# A nanobody against a bacterial DUF86 domain-containing protein

A helical glutamate, flanked by methionine and leucine side chains, lay at the center of the site on this bacterial DUF86 domain-containing protein. The starting nanobody (VHH) hydrogen-bonded to it through CDR1 and CDR2, while CDR3 met other glutamates nearby. All structures and binding effects described here were predicted, and none was measured experimentally.

Target sequence: MTRAVPLLLGELLEATDLIAQYTAELNFDDFAANIEKQDAVVRRLAVIGEAVKGLPEPFRAQYPEVPWRSIAGARDILVHEYFRVDLELAWEMVQTELPELARQVRRIMTAEGLASGGAL

Starting nanobody: EVQLVESGGGLVQPGGSLRLSCVGSGRPLRYIYTGWYRQAPGQEPEFLARISFLGFITYADSVKGRFTISRDLAKSTVYLQMDYLKPEDTAVYYCNARKLVGNINAWGQGTQVTVSS

Modelled complex:
């Protein structure tokens, strides 16, 4: 049985919402000083990547405006040799990229006739 | 710490095409917002297109469908393919690179595009 697209999109949205919650009320200096928050963001990016990898290729091809391949590898983009997180890039992703991804996924769910947060 | 050099401008007939290039140095364009703006004499600068770290692309309505932004991270280069050019596209075209953190906001010197018969 193929994993359902609504489930995967819901997991993706949940991960973006959690990242927003973890970093609420922080500035960059706060984030840079908080290894627990950094680790949590990296872990949620891995969840986002796995959800994207689970989406069928034909589905992703319908929405080429979303950079699915880059999103699937976002965690690896942050982590370089010696498992050091690129904190500036992580913060940029949290503040700009992930909110845009969430917006696009909600738009896609509407276009597919899926209720926002429904099948989660 | 990012230096940008635009090229590819010139004189072109209406309906023609040009490809602008923006070469970055000092810091890789990977992990930086990059985009294109233009300014005609006596006009405010106009946003045209932007590509984000992960590759999300935004176009201004005025150029959507005619202009295409892309990048080659190996060459530290951002491109603007401009098709179906009109006289109103005549302007100086600027490449921009910025980061949210560190207040990096770099501009190229600009390249002139002139569309006339």
């Amino acid at each position: 049985m193929t994993r359902a697209v609504p489930l995967l999109l819901g997991e993706l949205l949940e991960a973006t919402d959690l990242i927003a919650q973890y970093t609420a009320e922080l500035n960059f200096d706060d984030f840079a000083a908080n290894i627990e928050k950094q680790d949590a963001v990296v872990r949620r990016l891995a969840v986002i990547g796995e959800a994207v990898k689970g989406l069928p290729e034909p589905f992703r091809a319908q929405y080429p405006e979303v950079p699915w391949r880059s999103i699937a590898g976002a965690r690896d983009i942050l982590v370089h040799e010696y498992f050091r997180v690129d904190l500036e890039l992580a913060w940029e992703m949290v503040q700009t990229e992930l909110p845009e991804l969430a917006r696009q996924v909600r738009r896609i769910m509407t276009a597919e006739g899926l209720a926002s947060g429904g099948a989660l | 710490e990012v230096q940008l050099v635009e090229s590819g401008g010139g004189l072109v007939q209406p309906g023609g095409s040009l490809r602008l290039s923006c070469v970055g140095s000092g810091r890789p364009l990977r992990y930086i917002y990059t985009g294109w703006y233009r300014q005609a004499p006596g006009q405010e600068p106009e946003f045209l297109a932007r590509i984000s770290f992960l590759g999300f692309i935004t176009y201004a309505d005025s150029v959507k469908g005619r202009f295409t932004i892309s990048r080659d991270l190996a060459k530290s280069t951002v491109y603007l393919q401009m098709d179906y050019l009109k006289p109103e596209d005549t302007a100086v075209y600027y490449c921009n690179a910025r980061k949210l953190v560190g207040n990096i906001n770099a501009w190229g010197q600009g390249t002139q595009v002139t569309v006339s018969s």

Numbering is sequential along each chain, and residues belong to the nanobody unless marked as the target's. Each mutant was built from and compared with the parent, the best design up to that point.

## The CDR2 edge beside target Pro67

In essence, Gly55Leu pushed predicted binding downward. Glycine had only grazed target Pro67 and Glu97, whereas leucine rested against the proline. The nanobody also moved, with Arg50 gaining a salt bridge to target Glu92 but Tyr31 and Phe53 leaving target Leu89. The added bulk may have disturbed more than it contributed, and the swap was dropped.

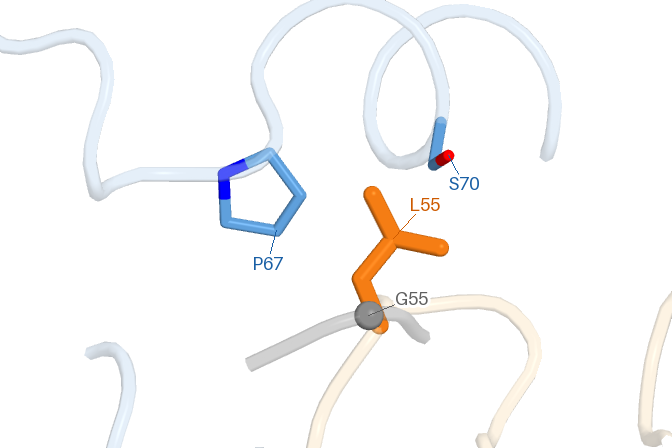
Gly55Leu beside target Pro67 and Ser70, with the old side chain gray, the new one orange and target residues blue. Here and below, any dashes link polar atoms that lie close in one sampled model; some don't hold up in repeat predictions, and the text doesn't count them.

With Phe56His in place, predicted binding was weaker than for the parent, which was kept. Phenylalanine had lain against target Pro67, Glu100 and Leu101, and the mutant could not be placed reliably. A smaller, more polar ring probably suited this partly hydrophobic patch less well.

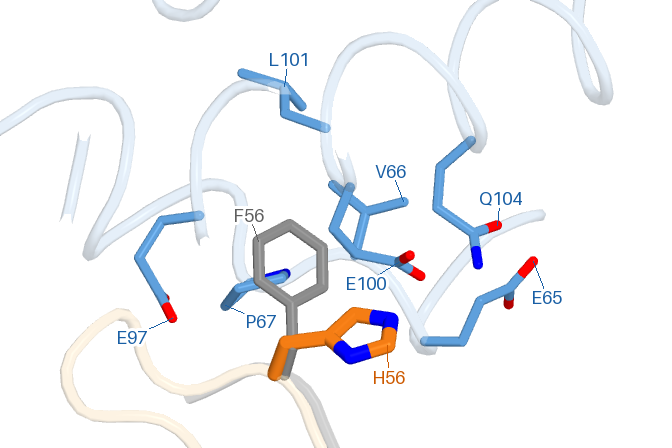
Phe56His laid onto the parent's pose, near target Pro67, Glu97, Glu100 and Leu101.

The mutant carrying Tyr31His and Gly55Phe was predicted to underperform the parent and was set aside. Tyr31 had covered target Ile77 and Leu89, while Gly55 hardly reached the target. No dependable binding arrangement emerged, so lost hydrophobic cover at position 31 could not be separated from possible crowding at position 55.

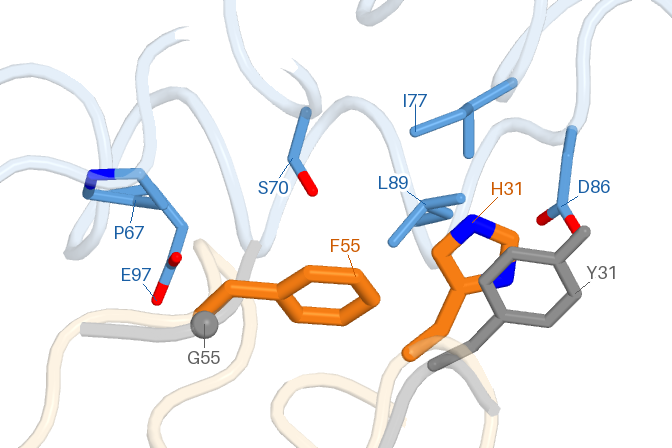
Tyr31His and Gly55Phe laid onto the parent's pose, near target Pro67, Ser70, Ile77 and Leu89.

## CDR1, CDR3 and the acidic rim

The modeled complex suggested that Tyr31Arg with Arg98Glu tightened binding, and this mutant became the parent. Position 31 exchanged its contacts with target Ile77 and Leu89 for a salt bridge to target Asp86, and the Phe53 backbone gained a hydrogen bond to target Glu97. Position 98 made no lasting contact as either residue. The new charge pair was a plausible source of the gain, although neither swap was tested alone.

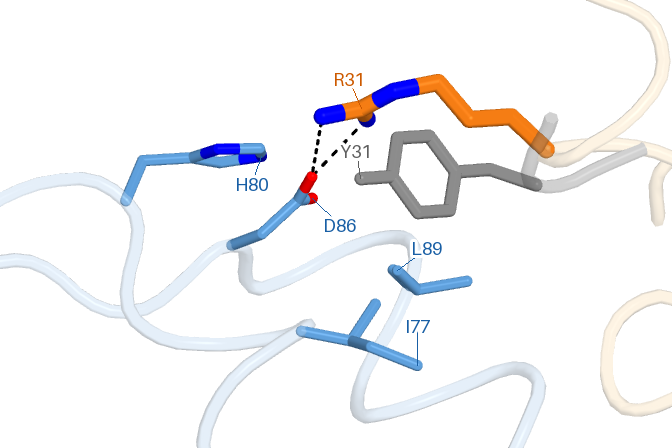
Tyr31Arg near target Ile77, His80, Asp86 and Leu89.

In the model, Gly55His with Leu100Arg left the nanobody no better or worse at binding, so the parent stayed. Histidine leaned on target Pro67. Arginine remained against target Glu92 but lacked the leucine's backbone hydrogen bond to it and the contact with target Gln95. Arg27 gained a salt bridge to target Asp86 while Val101 left target Phe28, so gains and losses may have canceled.

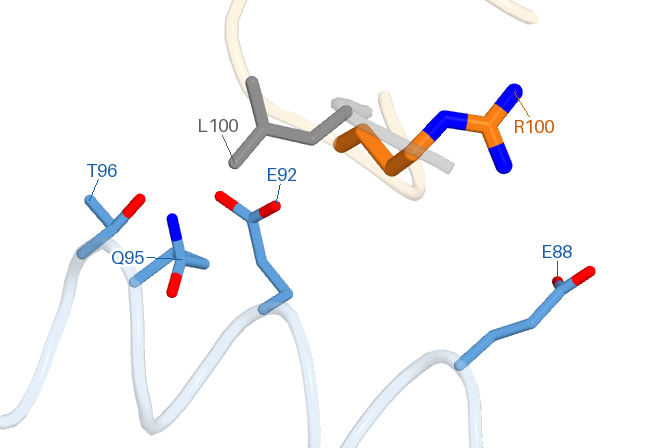
Leu100Arg near target Glu88, Glu92, Gln95 and Thr96.

Together, Thr58Lys and Leu100Lys pushed predicted binding upward, and both were carried forward. Position 58 stayed clear of the target. Lys100 lay against target Glu92 without the former backbone hydrogen bond, and Tyr33 now hydrogen-bonded to that glutamate, while Lys99 lost its salt bridge to target Glu88. Extra positive charge may have suited the acidic surface, but the contacts gave no clear explanation.

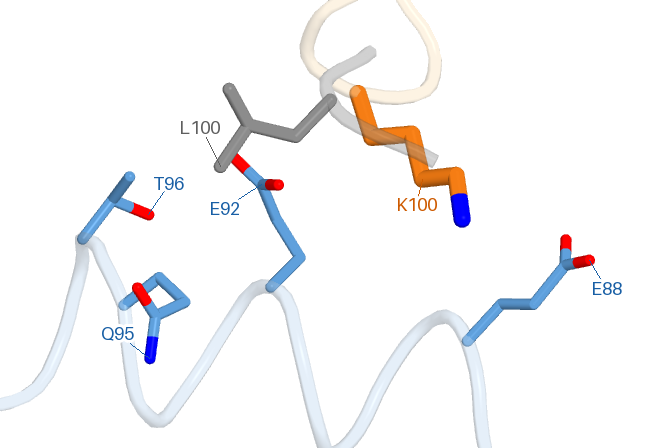
Leu100Lys near target Glu88, Glu92, Gln95 and Thr96.

With Arg27Thr, computed binding was weaker than for the parent, and arginine was retained. Neither side chain held a consistent contact with the target. Tyr33 let go of target Glu92, while Lys99 regained its salt bridge to target Glu88. The cost may have come from removing a positive charge near an acidic site, or from altering CDR1 itself.

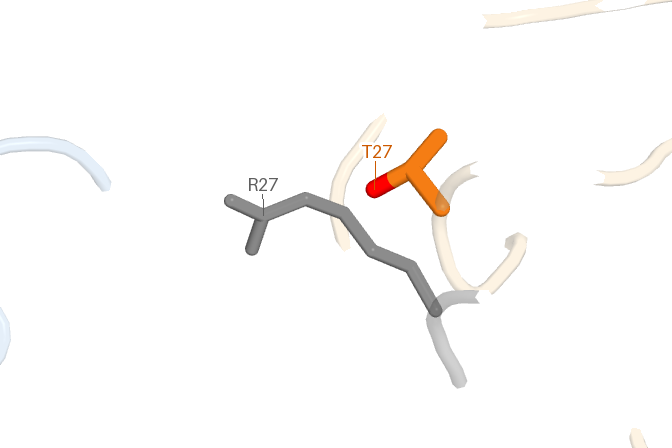
Arg27Thr, with no target residue close enough to be drawn.

## CDR2 and the surface around target Glu97

The mutant carrying Leu54Arg and Phe56Val was predicted to fall far short of the parent and was discarded. Leu54 had nestled among target Ser70, Met93 and Glu97, with its backbone bonded to the serine, and Phe56 had covered the neighboring patch. The model could not settle on a placement for the mutant. Burying a charge while shrinking the adjacent ring probably undermined this hydrophobic cluster, though the separate costs were unknown.

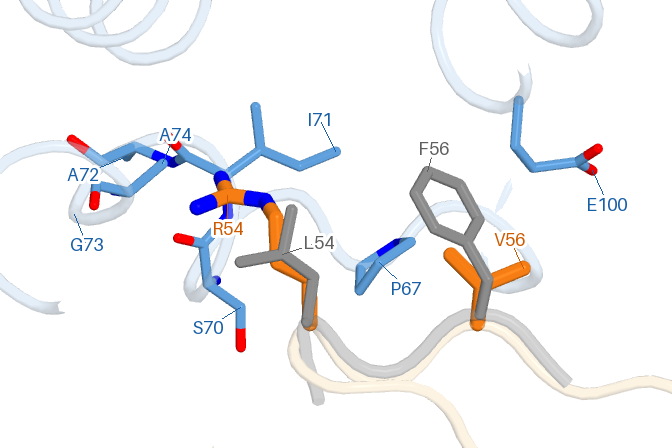
Leu54Arg and Phe56Val laid onto the parent's pose, near target Pro67, Ser70, Ile71, Ala74 and Glu100.

Modeling suggested that Tyr33Asn with Leu54Gly loosened binding, and neither was kept. The shorter asparagine no longer reached target Glu92. Glycine offered a backbone hydrogen bond to target Glu97 but gave up the leucine's side-chain contacts and the bond to target Ser70. Both swaps removed interface volume, which likely accounted for the decline.

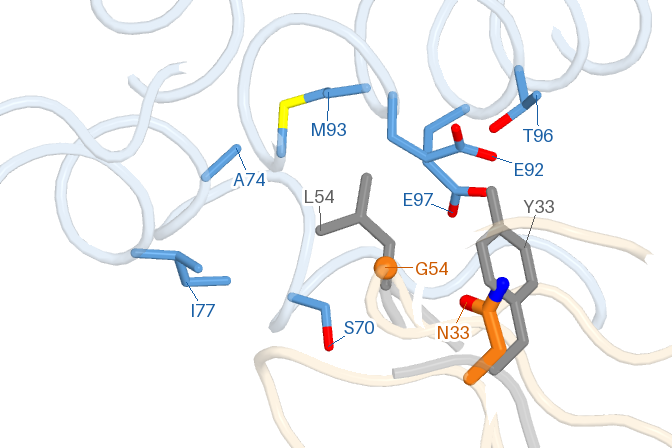
Tyr33Asn and Leu54Gly near target Ser70, Ala74, Glu92, Met93 and Glu97.

In the model, Arg30Asn with Ser52Pro left the nanobody worse at binding, so the parent stood. Position 30 only brushed target Ile77 in either form. Proline touched target Glu97 but could not donate the serine's hydrogen bond. The backbones of Leu54 and Gly55 bonded to that glutamate instead, apparently without compensating, and Tyr33 lost its bond to target Glu92.

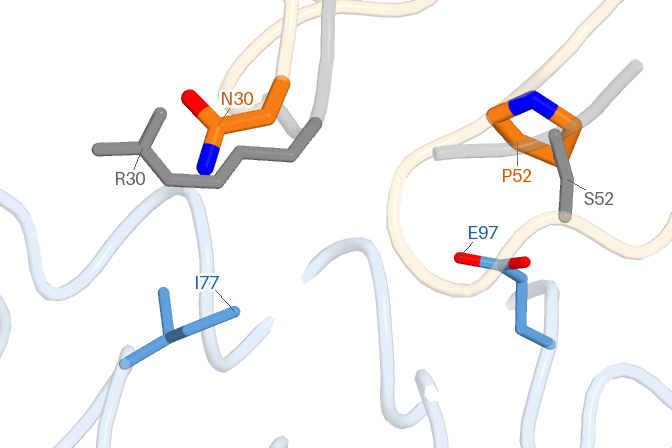
Arg30Asn and Ser52Pro near target Ile77 and Glu97.

The pair Phe56Tyr and Lys100Gln pushed predicted binding sharply downward and was not adopted. Tyrosine added a hydrogen bond to target Gln104 but lost the contact with target Leu101. Glutamine stayed against target Glu92 without a charge, and the salt bridge to target Asp86 passed from Arg31 to Arg27. A more polar ring and reduced positive charge could each have contributed.

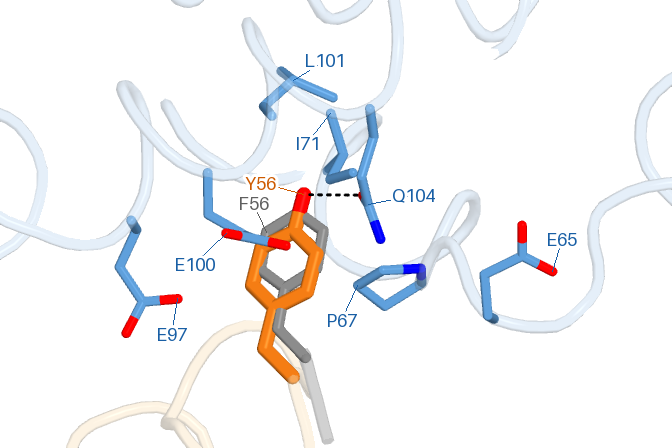
Phe56Tyr near target Pro67, Glu100, Leu101 and Gln104.

## CDR1 and its neighboring loops

With Pro28Ala in place, predicted binding was stronger, and this mutant became the parent. Neither residue engaged the target, but the nanobody settled into a different position. Ile32 now lay against target Glu92 and Glu97, and Arg27 reached target Val85, while Arg31 left target Asp86 and Leu89. Removing proline's backbone restraint may have let CDR1 adopt a better-fitting shape.

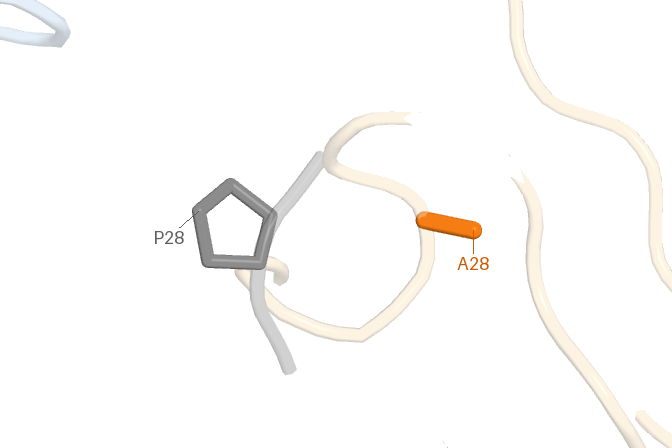
Pro28Ala with the earlier binder laid onto the new pose, and no target residue close enough to be drawn.

The mutant carrying Arg30Trp and Val101Leu was predicted to bind less well than the parent and was dropped. Tryptophan replaced a salt bridge to target Glu81 with a nonpolar contact to target Ile77. Val101 had fitted among target Phe28, Glu88 and Glu92, with a backbone hydrogen bond to the last, and leucine kept none of this. Either loss could have mattered.

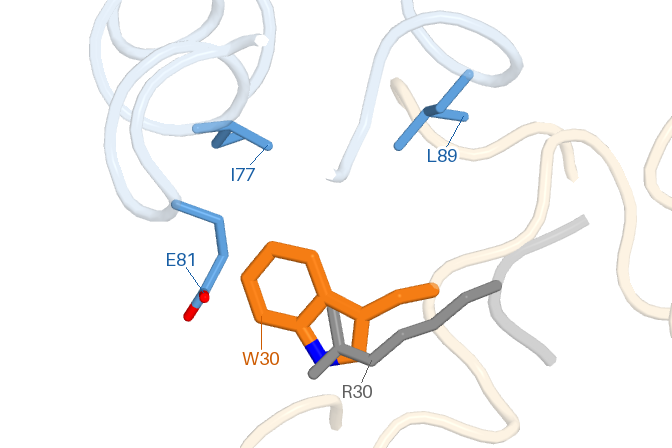
Arg30Trp near target Ile77, Glu81 and Leu89.

The modeled complex suggested that Arg27Met with Arg30Thr loosened binding, leaving the parent unchanged. Methionine lost the contact with target Val85, and threonine only skimmed target Ile77 and Leu89 in place of the salt bridge to target Glu81. Arg31 returned to target Asp86, but Ile32 withdrew from target Glu92 and Glu97. One or both arginines may have helped seat the loop.

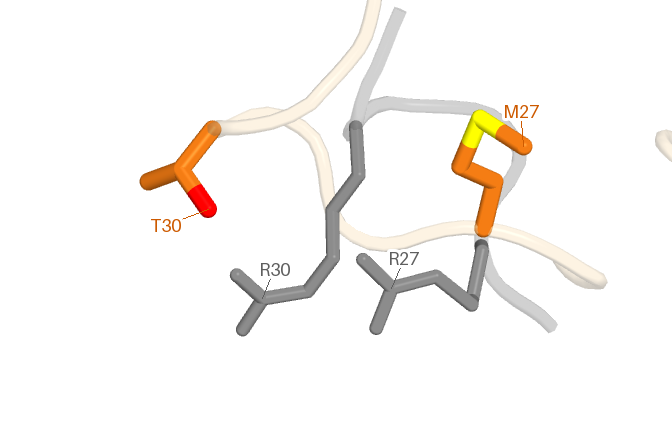
Arg27Met and Arg30Thr with the earlier binder laid onto the new pose, and no target residue close enough to be drawn.

In the model, Ser52Ala with Phe53Val left the nanobody worse at binding, and both were rejected. Alanine still touched target Glu97 but had no hydroxyl to bond with it. Valine kept target Leu89 but fell short of target Ile77, which the phenyl ring had also reached. The lost hydrogen bond and reduced hydrophobic cover were both plausible causes.

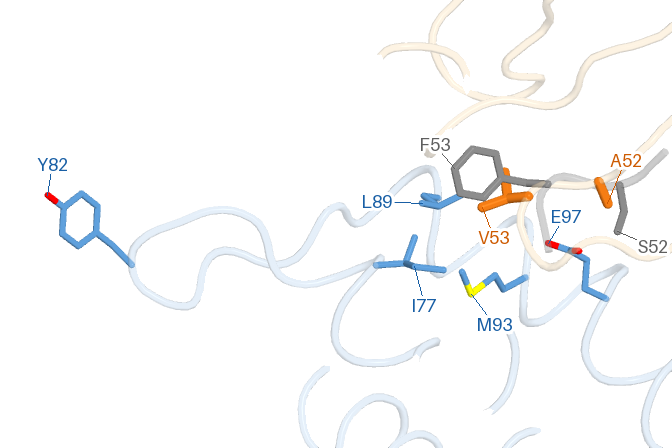
Ser52Ala and Phe53Val near target Ile77, Leu89, Met93 and Glu97.

On its own, Val101Leu pushed predicted binding steeply downward, so valine stayed. Position 101 again detached from target Phe28, Glu88 and Glu92, and the neighboring Lys99 and Lys100 also lost interactions with those glutamates. This isolated the swap as harmful, probably because the longer side chain did not fit where compact valine had held CDR3 down.

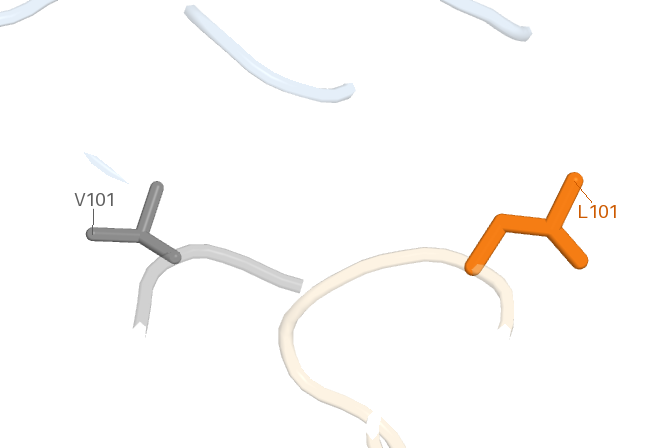
Val101Leu with the earlier binder laid onto the new pose, and no target residue close enough to be drawn.

With Lys58Asp and Lys100Leu, computed binding was stronger, and the mutant became the parent. Position 58 remained out of contact. The restored leucine kept the backbone hydrogen bond and side-chain contact with target Glu92, while Tyr33 took over the contact with target Thr96. These small changes did not explain the gain, but it argued against a simple preference for more positive charge.

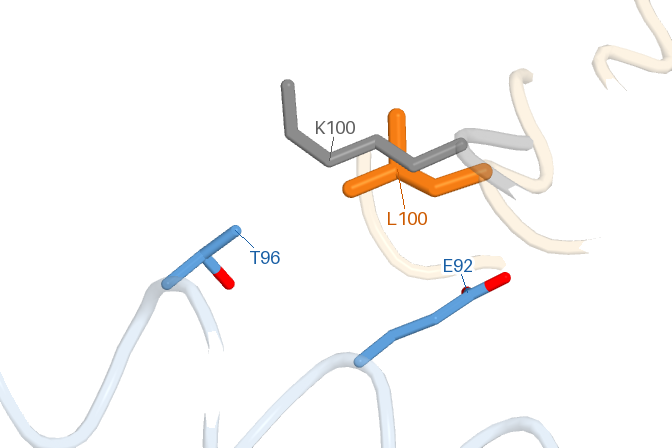
Lys100Leu near target Glu92 and Thr96.

The mutant carrying Arg27Thr, now in this later background, was predicted to underperform the parent by a wide margin and was discarded. Here Arg27 had formed a salt bridge with target Asp86, which threonine could not replace. Arg31 took over that pairing, but Ile32 lost target Glu92 and Glu97. Arg27 may therefore have supported the placement of CDR1 as well as supplying a charge.

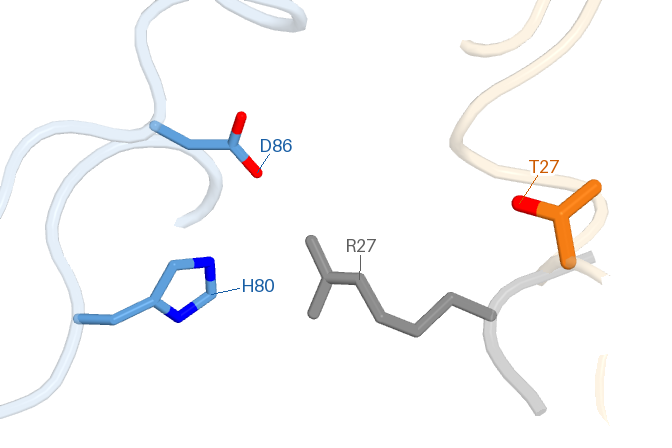
Arg27Thr near target His80 and Asp86.

Modeling suggested that Leu54Lys with Gly55Asn greatly loosened binding, and the parent was kept. Leu54 had sat among target Ser70, Ala74, Met93 and Glu97, with backbone hydrogen bonds to the serine and glutamate, while Gly55 made only glancing contact. No credible placement was found for the mutant. As with arginine, a charged side chain was probably ill suited to this enclosed position, though the asparagine may have contributed.

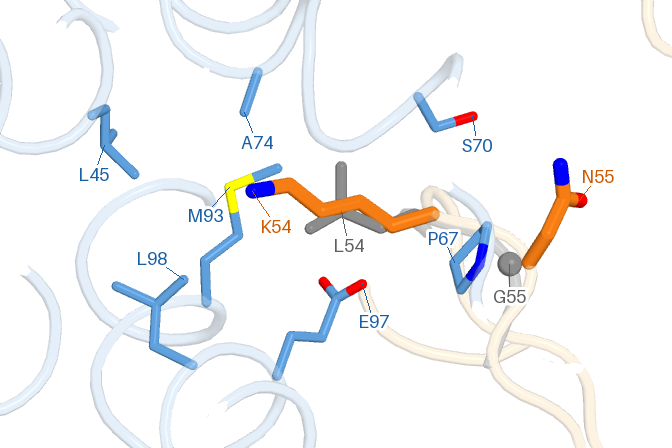
Leu54Lys and Gly55Asn laid onto the parent's pose, near target Pro67, Ser70, Ala74, Met93 and Glu97.

## The whole interface

The best design overall differed from the start by Pro28Ala, Tyr31Arg, Thr58Asp and Arg98Glu. Its predicted binding was far better than that of the starting nanobody, and its interface was modeled with confidence. None of the changed residues was a main contact in the final complex, suggesting that the benefit was indirect.

Final nanobody: EVQLVESGGGLVQPGGSLRLSCVGSGRALRRIYTGWYRQAPGQEPEFLARISFLGFIDYADSVKGRFTISRDLAKSTVYLQMDYLKPEDTAVYYCNAEKLVGNINAWGQGTQVTVSS

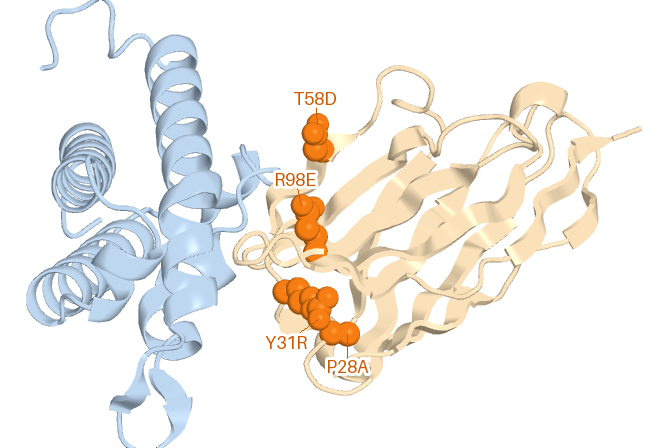
The final complex, with the target pale blue, the nanobody pale orange and side chains that differ from the start as orange spheres.

The predictions favored a hydrophobic CDR2 wrapped around a hydrogen-bonded glutamate. Ser52 and the Leu54 backbone bonded to target Glu97, Phe53 covered target Ile77, Leu89 and Met93, Leu54 filled the space beside target Ala74, and Phe56 lay over target Pro67, Ile71 and Leu101. In CDR3, they favored compact valine at position 101 against target Phe28, with the backbone of positions 100 and 101 bonded to target Glu92. The side chain at position 100 was more negotiable.

In CDR1, the predictions favored alanine over proline at position 28, with Ile32 against target Met93 and Tyr33 against target Thr96. Positive charge appeared most useful at the rim, where Arg27 paired with target Asp86 and Lys99 with target Glu88. The models argued against replacing Arg27 or lengthening Val101. They also disfavored mutants that removed the Ser52 hydroxyl, shrank position 53, charged or emptied position 54, or made position 56 smaller or more polar, although most of those swaps were tested only in pairs. No mutant that replaced Gly55 improved predicted binding.